An antibody against this site on a DUF1858 domain-containing protein from Planctomycetia faced mixed chemistry. The target's helices and loops placed leucines beside glutamines, charged groups and exposed backbone, so a binder had to cover greasy surface without stranding polar atoms. All structures and binding outcomes here were computed, not measured.

Target sequence: MMCDLDTSIPDWIIEHPETTRVFVDLGLDVHCGGKSLEYVCQHQGLSPPAVLQQLWAAVNQAAAQRTEPGSDN

Starting antibody Fv: VH: EVQLVQSGAEVKKPGESLKISCKGSGYDFTVHRIGWVRQMPGKGLEWMGYIHPYDSSTRYSEKFKVQVTISADKSISTAYLQWSSLKASDTAMYYCARMLSFNLSPGSKVVWGQGTLVTVSS VL: DIVMTQTPLSLSVTPGQPASISCRSSQSVYDEDYGNLLHWYLQKPGQSPQLLIYEASNRYSGVPDRFSGSGSGTDFTLKISRVEAEDVGVYYCMQTFDYPLTFGQGTKVEIK

Structure prediction before any mutation:
Amino acid sequence: MMCDLDTSIPDWIIEHPETTRVFVDLGLDVHCGGKSLEYVCQHQGLSPPAVLQQLWAAVNQAAAQRTEPGSDN
Amino acid sequence: EVQLVQSGAEVKKPGESLKISCKGSGYDFTVHRIGWVRQMPGKGLEWMGYIHPYDSSTRYSEKFKVQVTISADKSISTAYLQWSSLKASDTAMYYCARMLSFNLSPGSKVVWGQGTLVTVSS
Amino acid sequence: DIVMTQTPLSLSVTPGQPASISCRSSQSVYDEDYGNLLHWYLQKPGQSPQLLIYEASNRYSGVPDRFSGSGSGTDFTLKISRVEAEDVGVYYCMQTFDYPLTFGQGTKVEIK
């Protein structure tokens, strides 16, 4: 499943657990299961496309770390 | 630490142009929208509008929509408020602020700039 | 536009005594997902506004517990249980329920 702005934050975290720290660092409500990422961003004064970019950056970084054994933290 | 630092006070004549700045630091400037607030001498606070620096999308209070231009240069983490032709009635303190939003999460930080005094007199 | 009306517009308070400020909105500012989108700011003389209470009743980080907020829908109250010299300034309510965002007129609090 490809996550996007219509995907809820809980579903983002299920599909990409590494995104949890992005949501927490931005102060996003991670418990809004019935609301899209876009809706929550709008209510918290965040740019939906900028948040989406940060989420994919975290996903891509995590993927690169999985291909480098012993590199974490 | 999250900070918004505004440009210094301005003394101008009617008809002159002006662009004041608000520089953000300590966070990803592109992620948070920046609002502008006017306070005329001895008066209350008025929301003017906001900008999302990521894509420069804006929303204006109808009162200010044709009076000012809100812009940003995300490469230098700076938002701007601009007049093409100042009037004496533009004399006021102007603040930029982060987190003028529908709600605050417990970890969110509300930050205001120190203010820029603009004086317009003949 | 949602009109925010504060009363009183001015208070003169003996140090150590309580103060109470009312804010009424022209329509409900209650959001079904986020609650009452009504906030209180203090602007001390010569300073930028500072957030005191968010979402009607939550104290912002670092705000002393002598400040409390209450109310729902259209009627809100800020209380200061014991006014101190550092509490002098202008208090504003603000709604973030709908655009344009709007402030009350302000309530000036002075020490008598």

Numbering ran sequentially along each chain. At the start, heavy CDR-H1 and CDR-H2 lay along the target from Gly45 to Gln54, and CDR-H3 met target Gly27, His43 and Gln44. Light CDR-L1 reached target Lys35, Tyr39 and His43. Each mutation was compared with the working design, the best so far, and only improvements were kept.

Light Asp33→Glu, in CDR-L1, was predicted to diminish binding. The aspartate had formed a salt bridge with target Lys35 and a hydrogen bond to Tyr39. Glutamate could not be placed reliably, but because it kept the charge, its extra length was the likely problem.

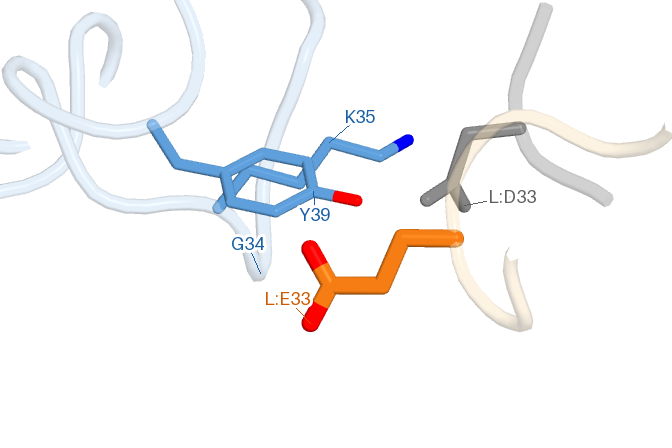
Light Asp33→Glu, with the old side chain gray, the new one orange, and target Gly34, Lys35 and Tyr39 blue. Throughout, dashed lines are the polar contacts of just the one model drawn; the text counts only contacts that most of the models share.

Heavy Tyr54→Pro, in CDR-H2, gave a poorer predicted binder. Tyrosine had rested against target Pro49, Ala50 and Gln53, hydrogen-bonding to the glutamine. The new geometry was uncertain, though proline plausibly lacked the reach and constrained the loop.

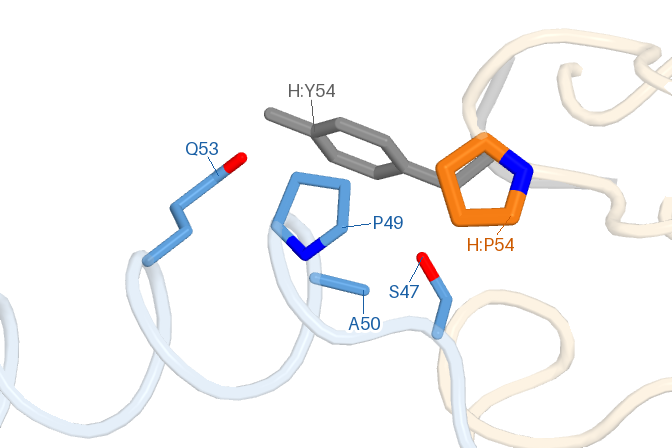
Heavy Tyr54→Pro, laid onto the earlier pose, near target Pro49, Ala50 and Gln53.

With heavy Tyr54→Arg, the modelled interaction got weaker. No dependable arrangement emerged, so it was only an inference that a flexible, charged chain suited target Pro49 and Ala50 less well than a flat ring.

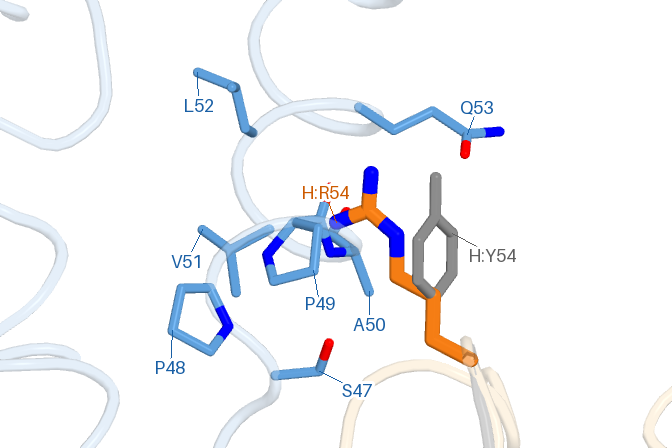
Heavy Tyr54→Arg, laid onto the earlier pose, beside target Ser47 through Gln53.

Heavy His52→Met, also in CDR-H2, was predicted to boost binding. Both residues touched target Leu46 and Ser47, and heavy Tyr54 now reached Ser47 too. A pliable, nonpolar side chain probably fitted the leucine better than imidazole had. This became the working design.

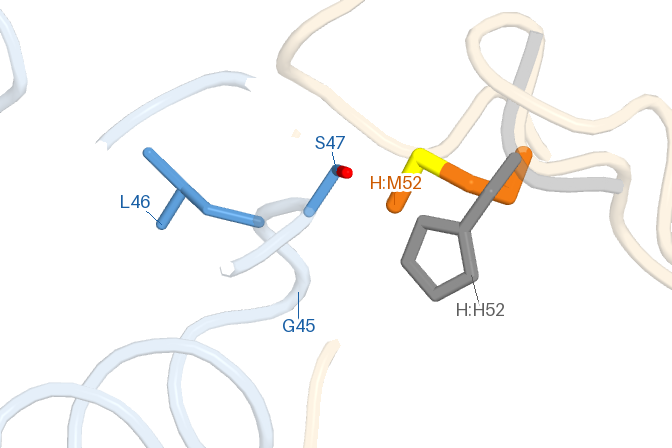
Heavy His52→Met beside target Gly45, Leu46 and Ser47.

The predicted effect of heavy Ser105→Ile, in CDR-H3, was negative. Serine's hydrogen bond to the backbone of target Gly27 gave way to packing against Leu28 and Asp29. Setting hydrocarbon beside a carboxylate apparently did not repay the lost bond.

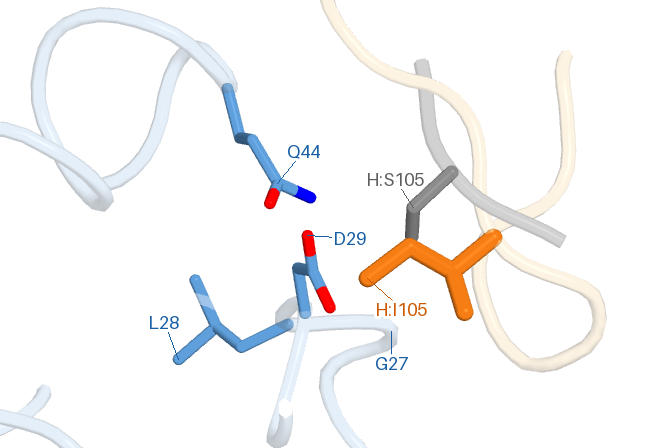
Heavy Ser105→Ile with target Gly27, Leu28, Asp29 and Gln44.

Heavy Val31→Gln, in CDR-H1, made a far poorer predicted binder. In the working design, valine nestled against target Leu46 and Ala50 while its backbone bonded to that of Ser47. Glutamine's placement was unresolved, but a longer, polar group may have disturbed both packing and backbone pairing.

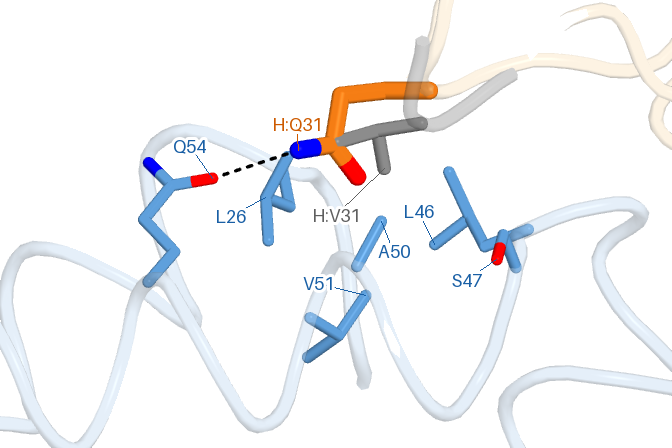
Heavy Val31→Gln among target Leu26, Leu46, Ser47 and Ala50.

Heavy Tyr54→Asn weakened the modelled interaction. Asparagine touched and hydrogen-bonded to target Ser47, but gave up Pro49, Ala50 and Gln53. Although heavy Ser105 gained contact with target Asp29, the gains seemed too small to replace the ring's coverage.

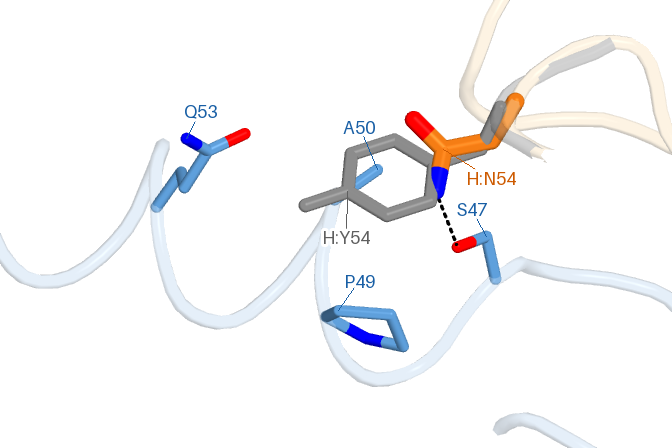
Heavy Tyr54→Asn with target Ser47, Pro49, Ala50 and Gln53.

For heavy Tyr54→Gln, the predicted effect was negative. The longer amide bonded to target Ser47 and reached Ala50, yet still missed Pro49 and Gln53. Together, the substitutions here suggested that this helix favored a broad ring with a polar tip, and tyrosine stayed.

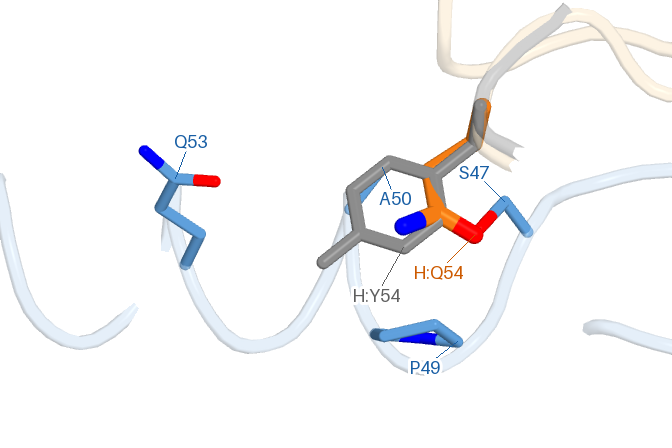
Heavy Tyr54→Gln with target Ser47, Pro49, Ala50 and Gln53.

Heavy Phe102→Ser, in CDR-H3, left predicted binding about the same. Phenylalanine had leaned on target His43 and shared a backbone hydrogen bond with it. Serine lost the packing but still bonded to that backbone, suggesting that the ring was dispensable. The working design kept phenylalanine.

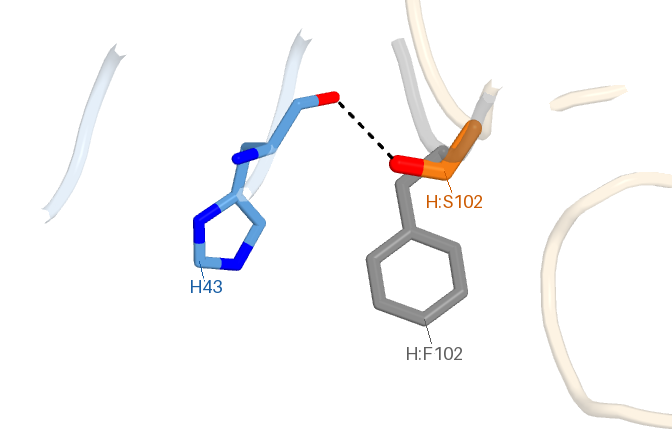
Heavy Phe102→Ser beside target His43.

Next door, heavy Asn103→His was predicted to boost binding greatly. Asparagine had offered only a backbone hydrogen bond to target His43. Histidine kept it, settled against His43 and Gln44, and hydrogen-bonded to Asp29, which heavy Ser105 now also touched. A ring able both to pack and to donate a hydrogen bond seemed well matched to this polar patch. The mutation was carried forward.

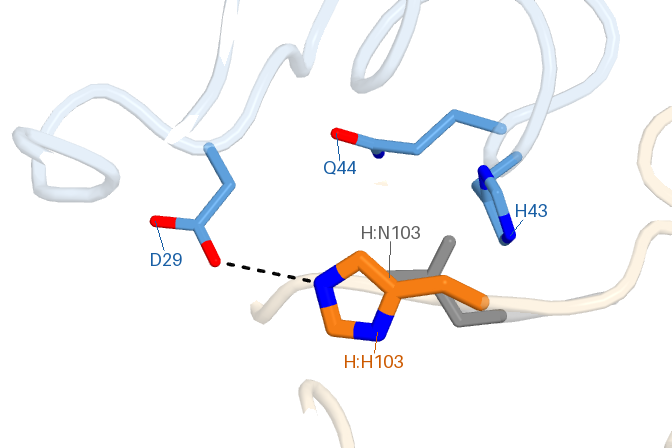
Heavy Asn103→His with target Asp29, His43 and Gln44.

With heavy His32→Phe, in CDR-H1, the modelled interaction got stronger. Histidine had contacted target Leu46 alone, whereas phenylalanine spanned Leu26 and Leu46, and heavy Met99 gained contact with target Gln44. The nonpolar ring presumably shielded the leucines from water more fully. It joined the working design.

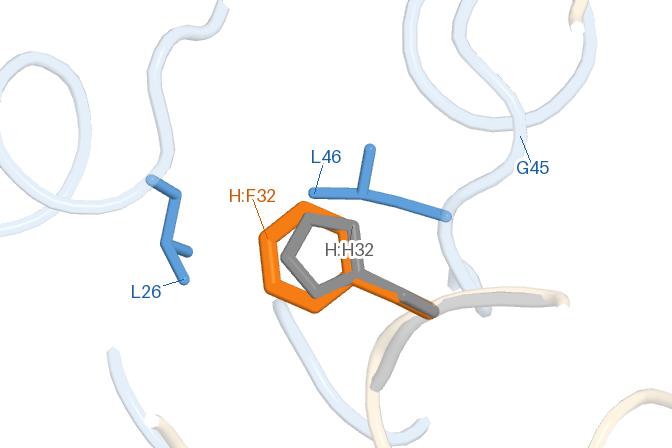
Heavy His32→Phe with target Leu26, Gly45 and Leu46.

The predicted effect of heavy Phe102→Ile was neutral, and the mutation was not kept. Isoleucine preserved both the packing and the backbone bond with target His43, again implying that aromaticity was unnecessary here.

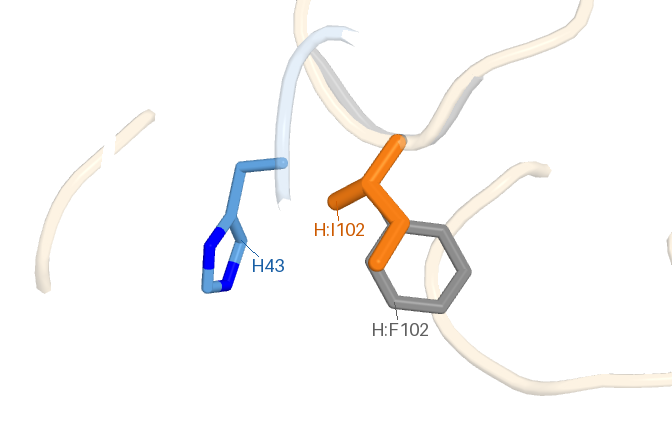
Heavy Phe102→Ile beside target His43.

Heavy Phe102→Val was predicted to diminish binding. Its own contacts with target His43 persisted and did not explain the decline, nor did size alone, since serine had been tolerated. Elsewhere, target Gln44 lost its contact with heavy Met99 and its hydrogen bond to heavy Ser108, hinting at a shift in the loop.

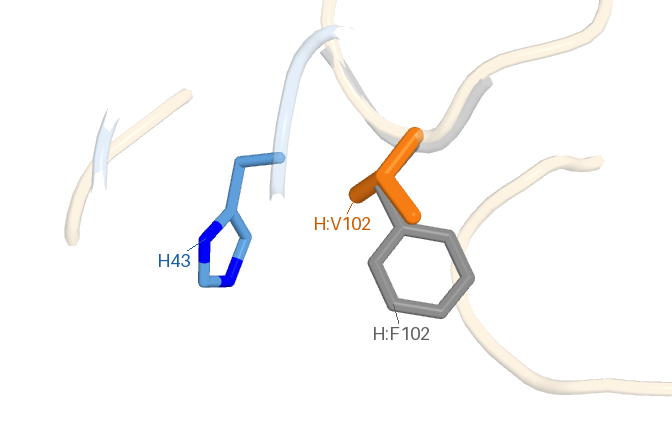
Heavy Phe102→Val beside target His43.

Heavy Ser108→Asn, in CDR-H3, gave a comparable predicted binder. Asparagine retained the hydrogen bond to target Gln44 and added one to the Gly27 backbone, while heavy Met99 lost touch with Gln44. The extra bond brought no evident net benefit, and serine remained.

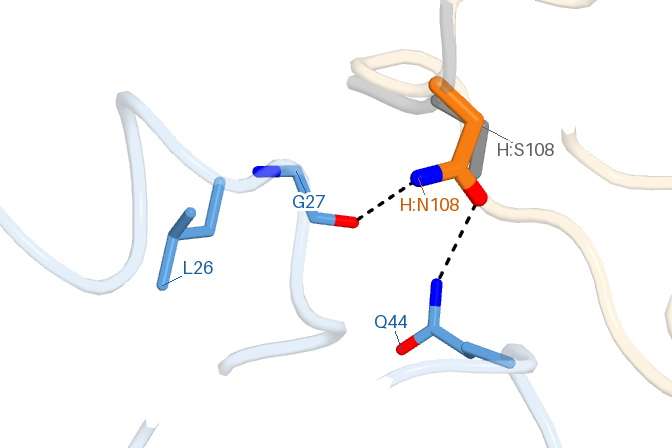
Heavy Ser108→Asn with target Leu26, Gly27 and Gln44.

The design carrying heavy Met52→Gln was a poorer predicted binder. Glutamine only skimmed target Leu46 and Ser47, where methionine had sat snugly. Heavy Tyr54 also lost its packing against target Ser47, as did light Asp33 against target Tyr39. Since glutamine and methionine were similar in length, and histidine had also trailed methionine, nonpolar character seemed to be what counted.

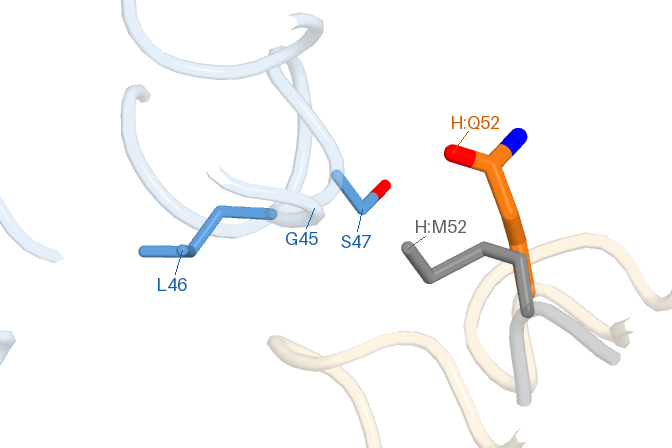
Heavy Met52→Gln beside target Gly45, Leu46 and Ser47.

After heavy Met99→Asn, in CDR-H3, the modelled interaction was essentially unchanged. Methionine had lain against target Gln44, which asparagine only grazed, so that contact probably mattered little. The mutation was set aside.

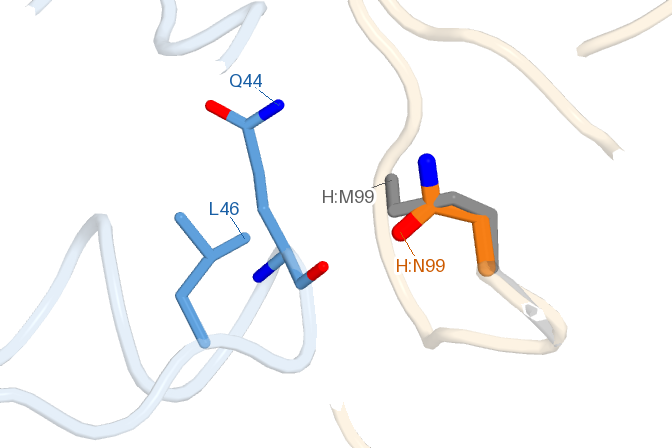
Heavy Met99→Asn near target Gln44 and Leu46.

With heavy Ser108→Glu, the modelled interaction got far weaker. Like serine, glutamate hydrogen-bonded to target Gln44, and it added packing against Gly27 and Gln44. However, heavy His103 lost its hydrogen bond to target Asp29, and heavy Met99 parted from target Gln44. The tolerated asparagine had also cost the Met99 contact, so the likelier causes were the broken histidine bond and a new negative charge in the vicinity of target Asp29.

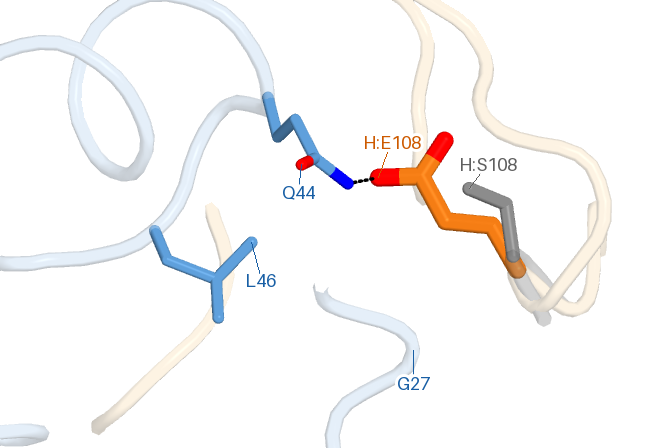
Heavy Ser108→Glu with target Gly27, Gln44 and Leu46.

The best design overall carried heavy His32→Phe/His52→Met/Asn103→His, with the light chain unchanged. It was a far better predicted binder than the start, and its interface was modelled with confidence.

Final antibody Fv: VH: EVQLVQSGAEVKKPGESLKISCKGSGYDFTVFRIGWVRQMPGKGLEWMGYIMPYDSSTRYSEKFKVQVTISADKSISTAYLQWSSLKASDTAMYYCARMLSFHLSPGSKVVWGQGTLVTVSS VL: DIVMTQTPLSLSVTPGQPASISCRSSQSVYDEDYGNLLHWYLQKPGQSPQLLIYEASNRYSGVPDRFSGSGSGTDFTLKISRVEAEDVGVYYCMQTFDYPLTFGQGTKVEIK

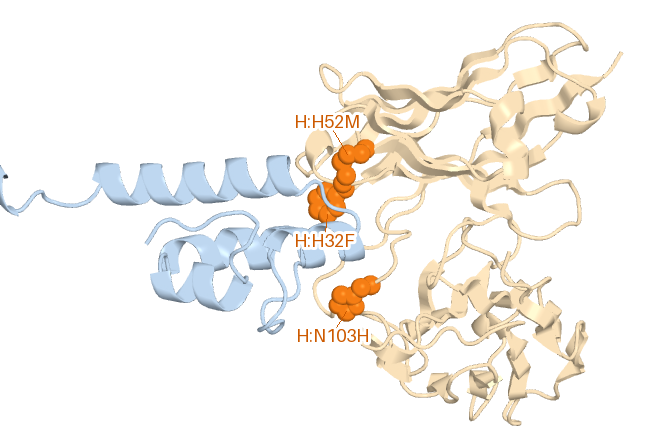
The whole final complex, with the target pale blue, the binder pale orange, and heavy His32→Phe/His52→Met/Asn103→His as orange spheres.

Taken together, the predictions favored nonpolar side chains around target Leu46, supplied by heavy Val31, Phe32 and Met52, with the phenylalanine also covering target Leu26. Beside them, heavy Tyr54 gave the target's Pro49 to Gln53 stretch a broad ring and a hydrogen bond. The polar patch of target Gly27, Asp29, His43 and Gln44 was best served by histidine at heavy 103 and small, uncharged hydrogen-bonding groups at heavy 105 and 108. At light 33, the short aspartate was preferred beside target Lys35 and Tyr39. Heavy 99 and 102 were more forgiving, although valine at 102 fared poorly.

The predictions disfavored polar groups against the target's leucines, loss of the ring at heavy 54, a bulky hydrocarbon at heavy 105 and a longer acid at light 33. The largest predicted losses came from glutamine at heavy 31 and glutamate at heavy 108.